The target is a galectin from Strongyloidea.

Target sequence: MGRSAMHLTSLGIVGPVPYESGLAGEGLSPGKSLYLYGMPEKKGKRFHINILKKNGDIALHFNPRFDEKAVVRNSLISNEWGNEEREGKMPFEKAVGFDLEIKNEDYAFQIMVNGERFASYAHRLEPHELNGLQIGGDVEITGIQLH

Starting minibinder sequence: MRRRRDFTEDEIQRLVIEAVRAAGGDERRFRERFQRLRKNFDPDGAEYLQALFENFKRLFRRRAERQ

Folding the sequences together gives this model.
């Protein structure tokens, strides 16, 4: 994967998960995108990316599930999960590198996989101060950029 | 009750976001626009739509509480 070097992030080259880091400055604020480059494990079942507020609420839980052939999206607010969103064809393939962009906009996240629009996710939390990032499950991440 | 029943999650989000934008930060105007939108849905098929409404209503209130 020949993507640009990181610009606005404190994140460096990452390896096996679980991975947790803070996002620099104002975090993933409206107008910015989080870019993730990685590859699902050959025999993996699921992986997830969490974008969090400081208080631990999860603004976006993005959870590809190969064992259910769905990408589950949800939010954790005050320790309660909301309604799951599941529509859309699975855009990830085991053992195949991917390019994931999560763009924060005023009213929704826009999610692109391998340059193609996958889904929108309407905000359930105020979309500022999104300074936490967690990555877990059956995935290897090779690059992270915030720009 | 309108007869269009096959909205995707993406379409529902777009419709609600349009109502939010048109409301211009005014919760009452948003509620009015949402009530008109809801008429296009069967009562049993509007759970996701209603959840989006409650989420944006909460966001309006949080914004109004910031001094």
């Amino acid at each position: 994967m020949g993507r640009s070097a990181m610009h606005l992030t404190s994140l460096g080259i990452v390896g096996p998960v679980p991975y947790e880091s803070g996002l620099a400055g104002e975090g993933l604020s409206p107008g910015k995108s989080l870019y993730l480059y990685g590859m699902p494990e050959k025999k993996g079942k699921r992986f997830h990316i969490n974008i969090l507020k400081k208080n631990g609420d999860i603004a976006l839980h993005f959870n590809p599930r190969f064992d259910e052939k769905a990408v589950v999206r949800n939010s954790l607010i005050s320790n309660e999960w909301g309604n799951e969103e599941r529509e859309g064809k699975m855009p990830f393939e085991k053992a195949v590198g991917f390019d994931l962009e999560i763009k924060n906009e005023d009213y929704a996240f826009q999610i692109m996989v391998n340059g193609e629009r996958f889904a929108s996710y309407a905000h359930r939390l105020e979309p500022h101060e999104l300074n936490g990032l967690q990555i877990g499950g059956d995935v290897e991440i090779t690059g992270i950029q915030l720009h | 009750m309108r007869r269009r029943r096959d909205f995707t999650e993406d379409e529902i989000q777009r419709l609600v976001i349009e109502a939010v934008r048109a409301a211009g930060g005014d919760e009452r105007r948003f509620r009015e626009r949402f009530q008109r939108l809801r008429k296009n849905f069967d009562p049993d098929g509007a759970e996701y739509l209603q959840a989006l409404f409650e989420n944006f209503k909460r966001l309006f209130r949080r914004r109004a509480e910031r001094q």

All structures here are computed rather than measured, and each change in binding reflects how a structure prediction model rates that variant's interface.

## Mutant 1

What does T8H/R66N do to the starting binder?

It is predicted to impair binding. Binder T8, in a loop, only grazes target E87, while R66 in helix 3 forms a salt bridge with target E126. Neutral asparagine cannot keep that charge pairing, but the mutant cannot be placed reliably on the target, so neither change can be singled out.

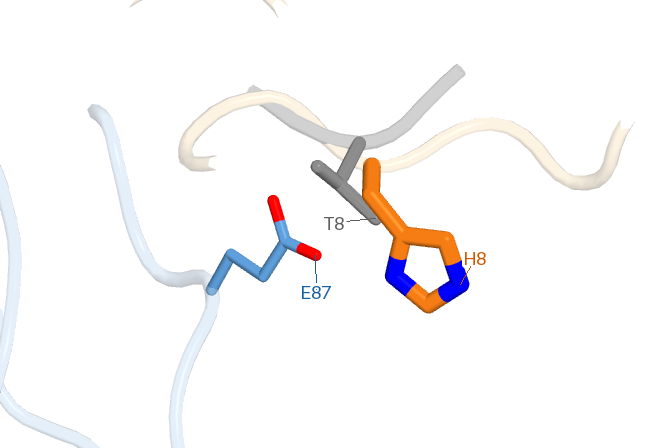
T8H beside target E87, with the old side chain gray, the new one orange and target residues blue. Here and below, any dashes link polar atoms that lie close in one sampled model; the text follows the consensus of the predictions, so the two can differ.

## Mutant 2

How does T8S/L59I compare with the starting binder?

The calculation favors it, and it becomes the working design. Binder S8 brushes target E87 just as threonine did. In helix 3, L59 lay against target H123, L125 and E126, whereas I59 lies against H123, R124 and L125. Isoleucine branches closer to the backbone and may fit this loop better, though the serine could also contribute.

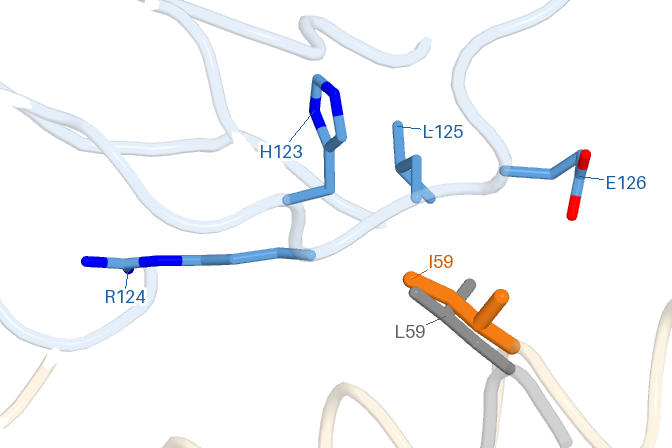
L59I with target H123, R124, L125 and E126.

## Mutant 3

What happens when E9Q/Y48F/A51Q is added?

The predicted effect is positive, and all three changes join the working design. Binder E9, in helix 1, had a salt bridge with target R73 but sat near the like charges of E85 and E87. Q9 gives up the bridge and hydrogen bonds to the target backbone, escapes the repulsion, and keeps its own backbone bond to E87.

In helix 3, F48 still rests against target E85 without tyrosine's hydrogen bond, and Q51 hydrogen bonds to target N83, which alanine hardly reached. Less charge conflict and the new polar contact are plausible reasons, but their shares are unknown.

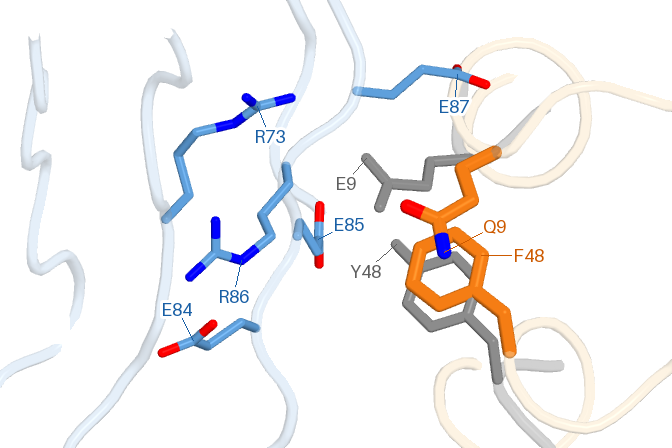
E9Q and Y48F with target R73 and E84 through E87.

## Mutant 4

Where does R14W/V20K/F56L lead?

This mutant is expected to reduce affinity sharply, and it is dropped. In binder helix 1, W14 removes a like-charge pairing with target R117 but finds no lasting contact, and K20 touches target Y107 as valine did. In helix 3, F56 lay against target Y107 and A122, while the smaller L56 only skims Y107 and H123. Poorer packing around Y107 is one possible cause.

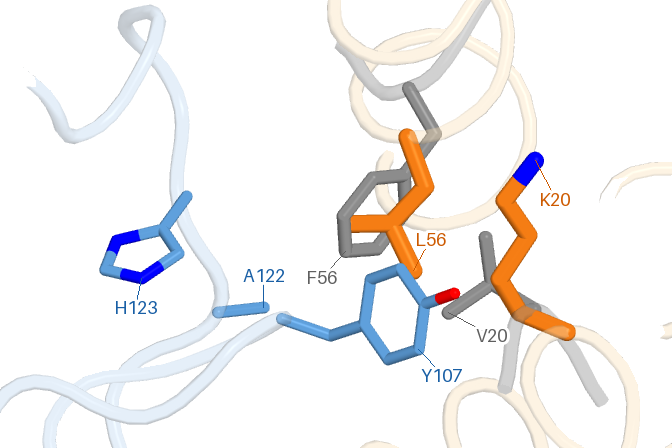
F56L and V20K with target Y107, A122 and H123.

## Mutant 5

What does the calculation make of R14Y/V20Y/F48K?

It disfavors the combination. Binder Y14 loses arginine's contact with target R117, while Y20 stays against target Y107. K48 might seem a natural partner for the target's glutamates, yet it leaves E85, where phenylalanine rested, and scarcely reaches E87. Lost packing may outweigh any charge benefit.

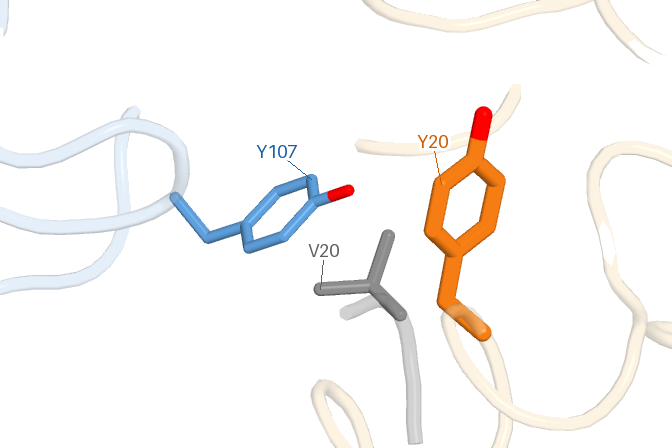
V20Y next to target Y107.

## Mutant 6

What is the effect of I17F/F48W?

It is predicted to be harmful. Binder I17, in helix 1, fitted against target A108 and A122; F17 meets D106 and Y107 instead, and W48 loses target E85. The binder shifts, pulling its Q9 and D10 away from target E87. The larger rings may not fit the original arrangement.

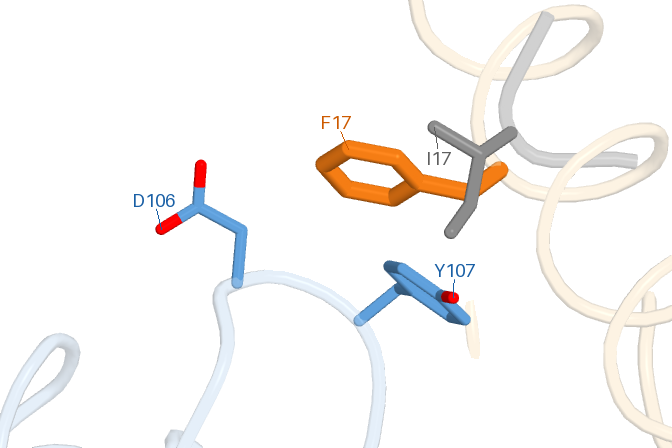
I17F with target D106 and Y107, the old binder laid onto the new pose.

## Mutant 7

How does the binder respond to V20A/F56L?

The pair is predicted to be harmless, but with no gain it is not kept. Both smaller side chains still touch target Y107, although position 56 loses target A122. Binder F60 now reaches Y107, and binder R63 hydrogen bonds to Y107 and the backbone of target D106, which may compensate.

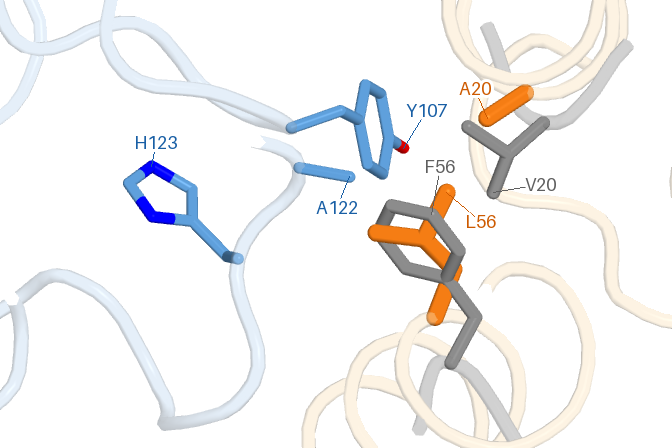
F56L and V20A with target Y107, A122 and H123.

## Mutant 8

What comes of adding a hydroxyl with F56Y?

Binding is predicted to be impaired. Binder Y56 keeps the contacts with target Y107 and A122 and adds a hydrogen bond to the Y107 backbone, while binder R21 gains a salt bridge with target E105. These contacts do not explain the loss, though partly burying a hydroxyl may cost more than its bond returns.

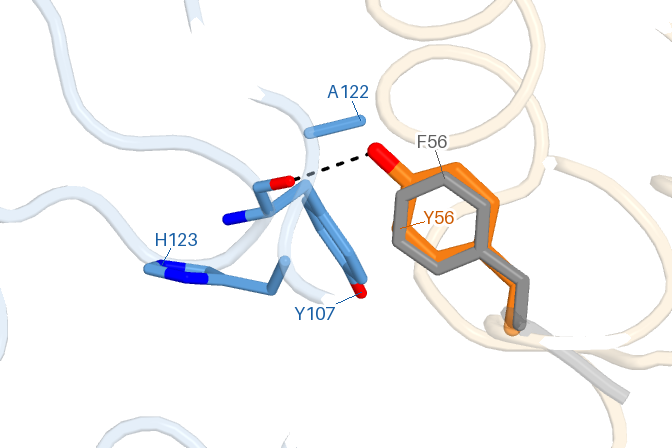
F56Y with target Y107, A122 and H123.

## Mutant 9

How does D10K/F48Q fare?

It is strongly disfavored by the calculation, which finds no dependable binding arrangement. Binder D10, in helix 1, formed a salt bridge with target R117, and lysine would bring a like charge there. F48Q also removes the ring that rested on target E85. Charge reversal is a likely cause, but it is not tested alone.

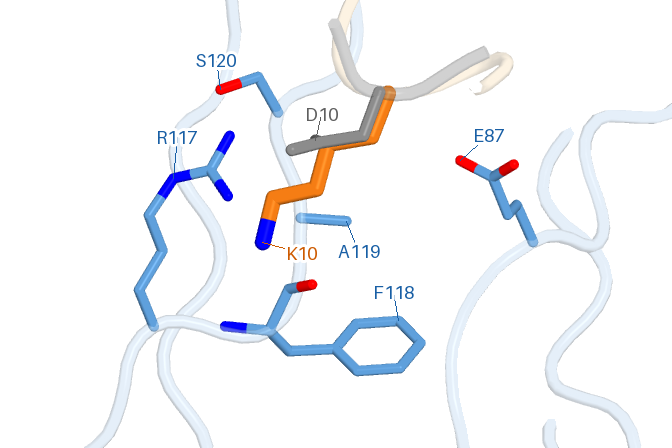
D10K laid onto the earlier design's pose, with target E87 and R117 through S120.

## Mutant 10

What does Q13T do in helix 1?

It is expected to enhance affinity and enters the working design. Binder Q13 hydrogen bonded to target E85 and to the backbone of S120 and A122, and lay against Y121 and A122. T13 simply rests on S120, and binder L52 now reaches A122. The shorter side chain may let the surfaces settle together, a fit apparently worth more than the lost hydrogen bonds.

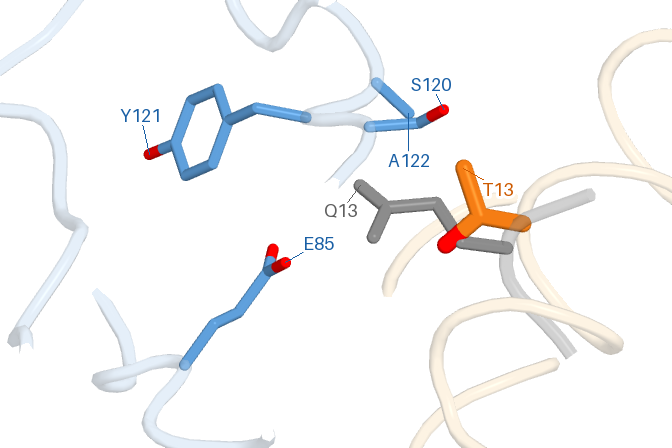
Q13T with target E85, S120, Y121 and A122.

## Mutant 11

What follows from D10W?

The predicted effect is strongly negative. Binder W10 keeps the backbone hydrogen bond to target E87 and spreads over R117, A119 and S120, but cannot form aspartate's salt bridge with R117. Since this change stands alone, it suggests that a small, negatively charged side chain matters more here than added contact area.

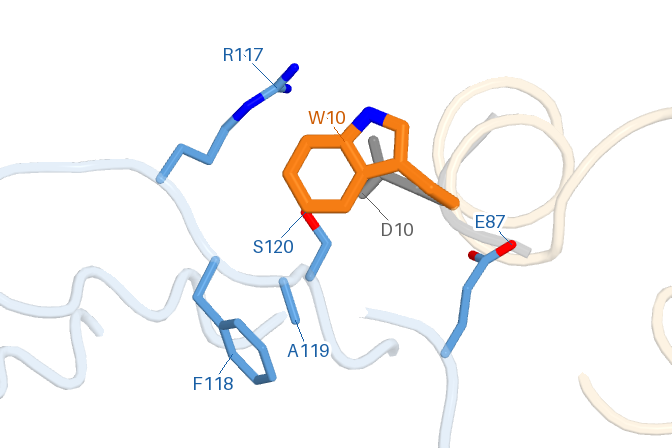
D10W with target E87 and R117 through S120.

## Mutant 12

What about D6R, in the loop before helix 1?

The calculation is essentially indifferent, and the working design keeps D6. Neither aspartate nor arginine makes lasting contact with the target, which probably explains why this charge reversal is tolerated. Binder D10 loses its backbone bond to target E87 without evident cost.

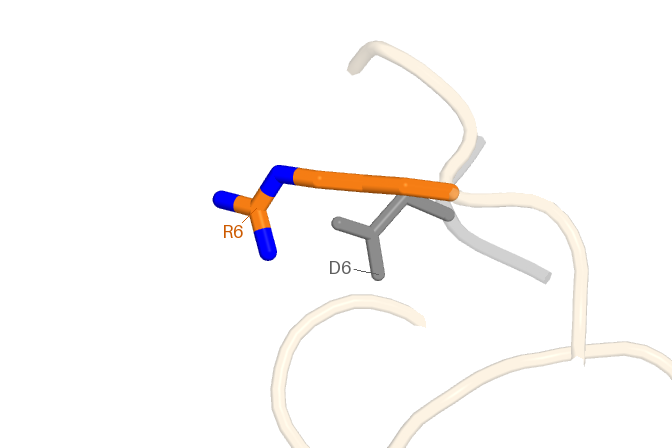
D6R, with no target residue near enough to be drawn.

## Mutant 13

What is the outcome of T13E/Q51E/I59L?

It is predicted to impair binding severely, and no trustworthy complex emerges. Binder T13 had rested on target S120, Q51 had hydrogen bonded to N83, and I59 had lain along H123 to L125. The new glutamates bring negative charge toward a surface already carrying E85 and E87, so repulsion is plausible. The return to leucine may add to the loss.

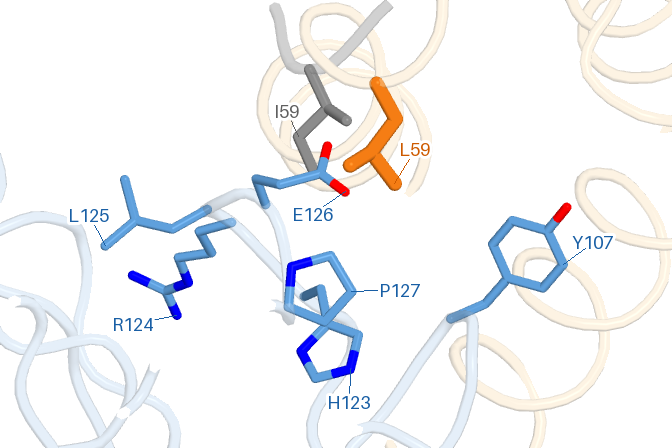
I59L laid onto the earlier design's pose, with target Y107 and H123 through P127.

## Mutant 14

How does V20A/F56L behave now that the binder carries T13?

This time it is predicted to be harmful. Binder A20, L56 and F60 again touch target Y107, and position 56 again loses target A122. Now binder L52 also loses the A122 contact that arrived with T13. The pair may undo what threonine gained, which would explain why the same changes fare differently in this background.

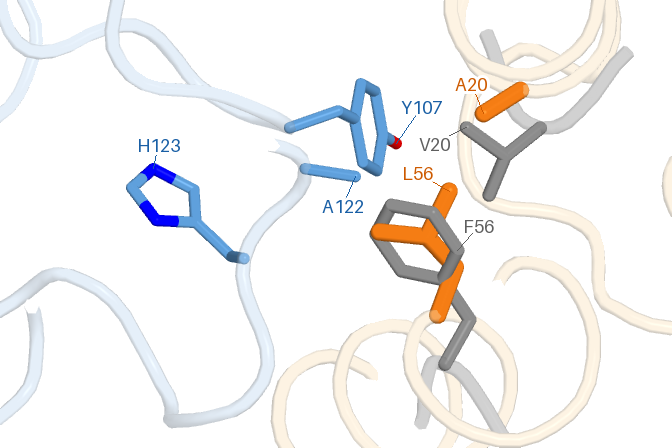
F56L and V20A with target Y107, A122 and H123.

## Mutant 15

What results from G24A/R62H?

The calculation disfavors it. Binder G24, in a loop, lightly touched target Y107, and R62 in helix 3 grazed target I77 and L125. Neither replacement holds a contact, and binder L52 slips off target A122. Such faint contacts explain little, although replacing a loop glycine can restrict the backbone.

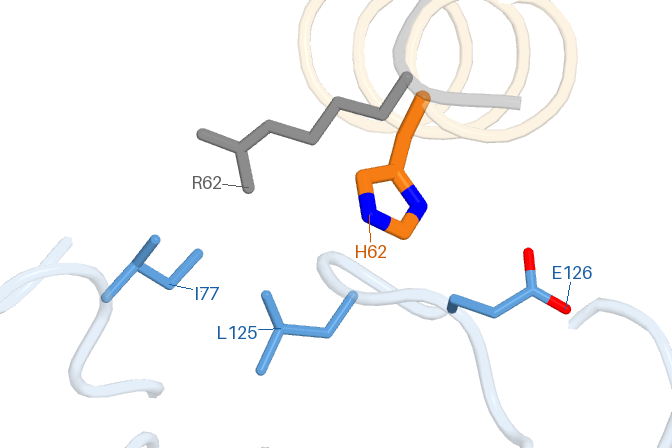
R62H with target I77, L125 and E126.

## Mutant 16

What does F56L do on its own?

A large reduction in affinity is expected. Binder L56 still touches target Y107, but both it and binder L52 lose target A122. A new salt bridge from binder R21 to target E105 does not make up for this. Phenylalanine's ring appears to span Y107 and A122 in a way leucine cannot. The loss was milder alongside V20A, perhaps because alanine allows the neighboring side chains to repack.

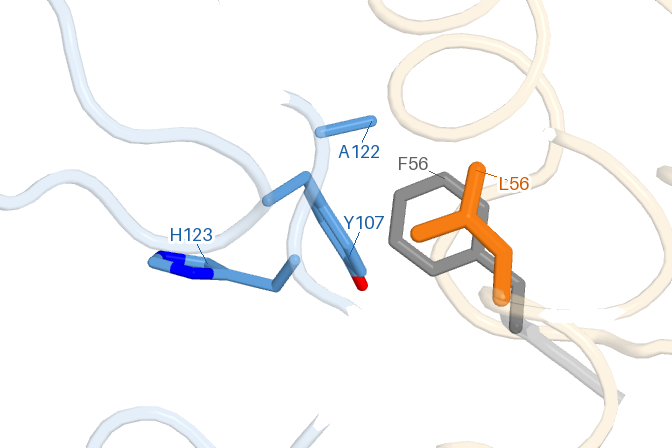
F56L with target Y107, A122 and H123.

## Mutant 17

Does F30L, in helix 2, make a difference?

Yes, its predicted effect is negative. Neither side chain makes lasting contact with the target, yet binder I17 loses target A108 and binder D10 trades its backbone bond to target E87 for a hydrogen bond to S120. The effect is presumably indirect, perhaps through the way F30 supports the binder's helices.

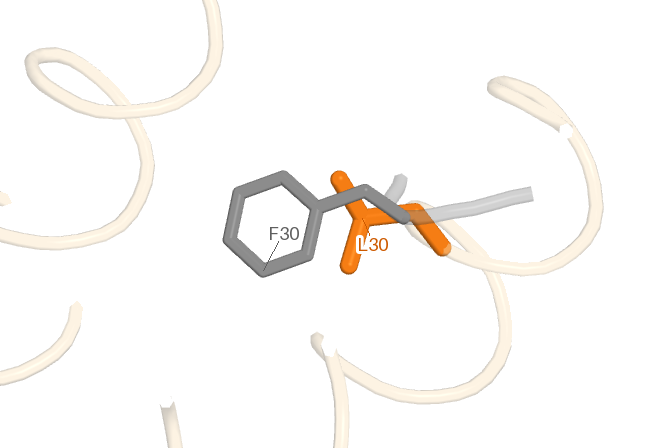
F30L, with no target residue near enough to be drawn.

## Mutant 18

What happens with V20A/Q35A?

It is predicted to be harmless, with no gain, so the working design stays. Binder A20 still touches target Y107, and binder F60 also comes against that ring, perhaps making up for the smaller side chain. Position 35, in helix 2, stays clear of the target with either residue.

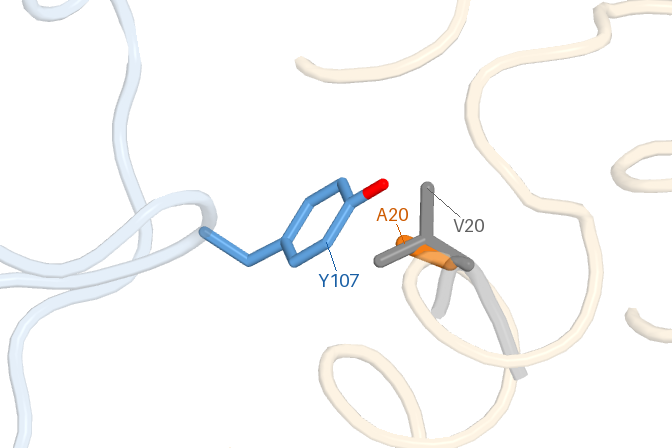
V20A next to target Y107.

## What the target wants

The best design overall carries T8S/E9Q/Q13T/Y48F/A51Q/L59I. It is predicted to bind far better than the starting binder, through a confidently modelled interface.

Final sequence: MRRRRDFSQDEITRLVIEAVRAAGGDERRFRERFQRLRKNFDPDGAEFLQQLFENFKRIFRRRAERQ

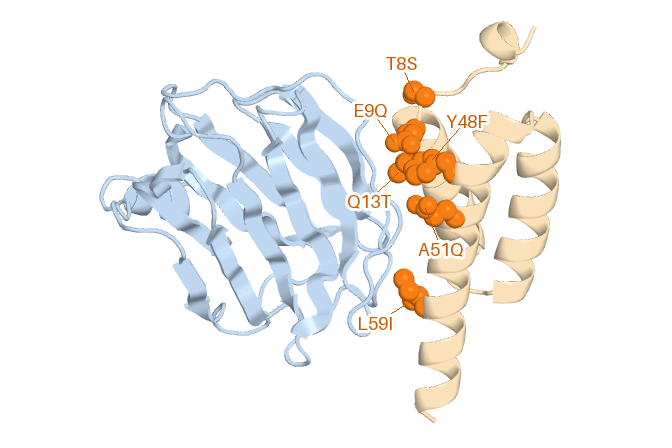
The final complex, with the target pale blue, the binder pale orange and side chains that differ from the start as orange spheres.

The predictions favor a binder that presents helices 1 and 3. On helix 1, the clearest preferences are aspartate at position 10, paired with target R117, and compact threonine at 13, against target S120. Neutral Q9 beside target E87 and I17 against target A108 also belong to the favored design. Binder V20 and R21 meet target Y107, and position 20 can shrink to alanine while F56 is present.

On helix 3, the predictions favor phenylalanine at 56, spanning target Y107 and A122, with L52 also against A122. Binder N55 touches target R124, and R63 pairs with target E126. Further support comes from hydrophobic F48 against target E85, polar but uncharged Q51 at N83, and branched I59 along H123 to L125, though these three were only tested in combinations.

The calculation argues against replacing binder D10, putting leucine or tyrosine at 56, or shrinking F30. With less certainty, it disfavors added negative charge at 13 and 51 and larger rings at 17 and 48. Extra hydrogen bonds or contact area do not by themselves improve predicted binding, and close fit and well-matched charge appear to count for more.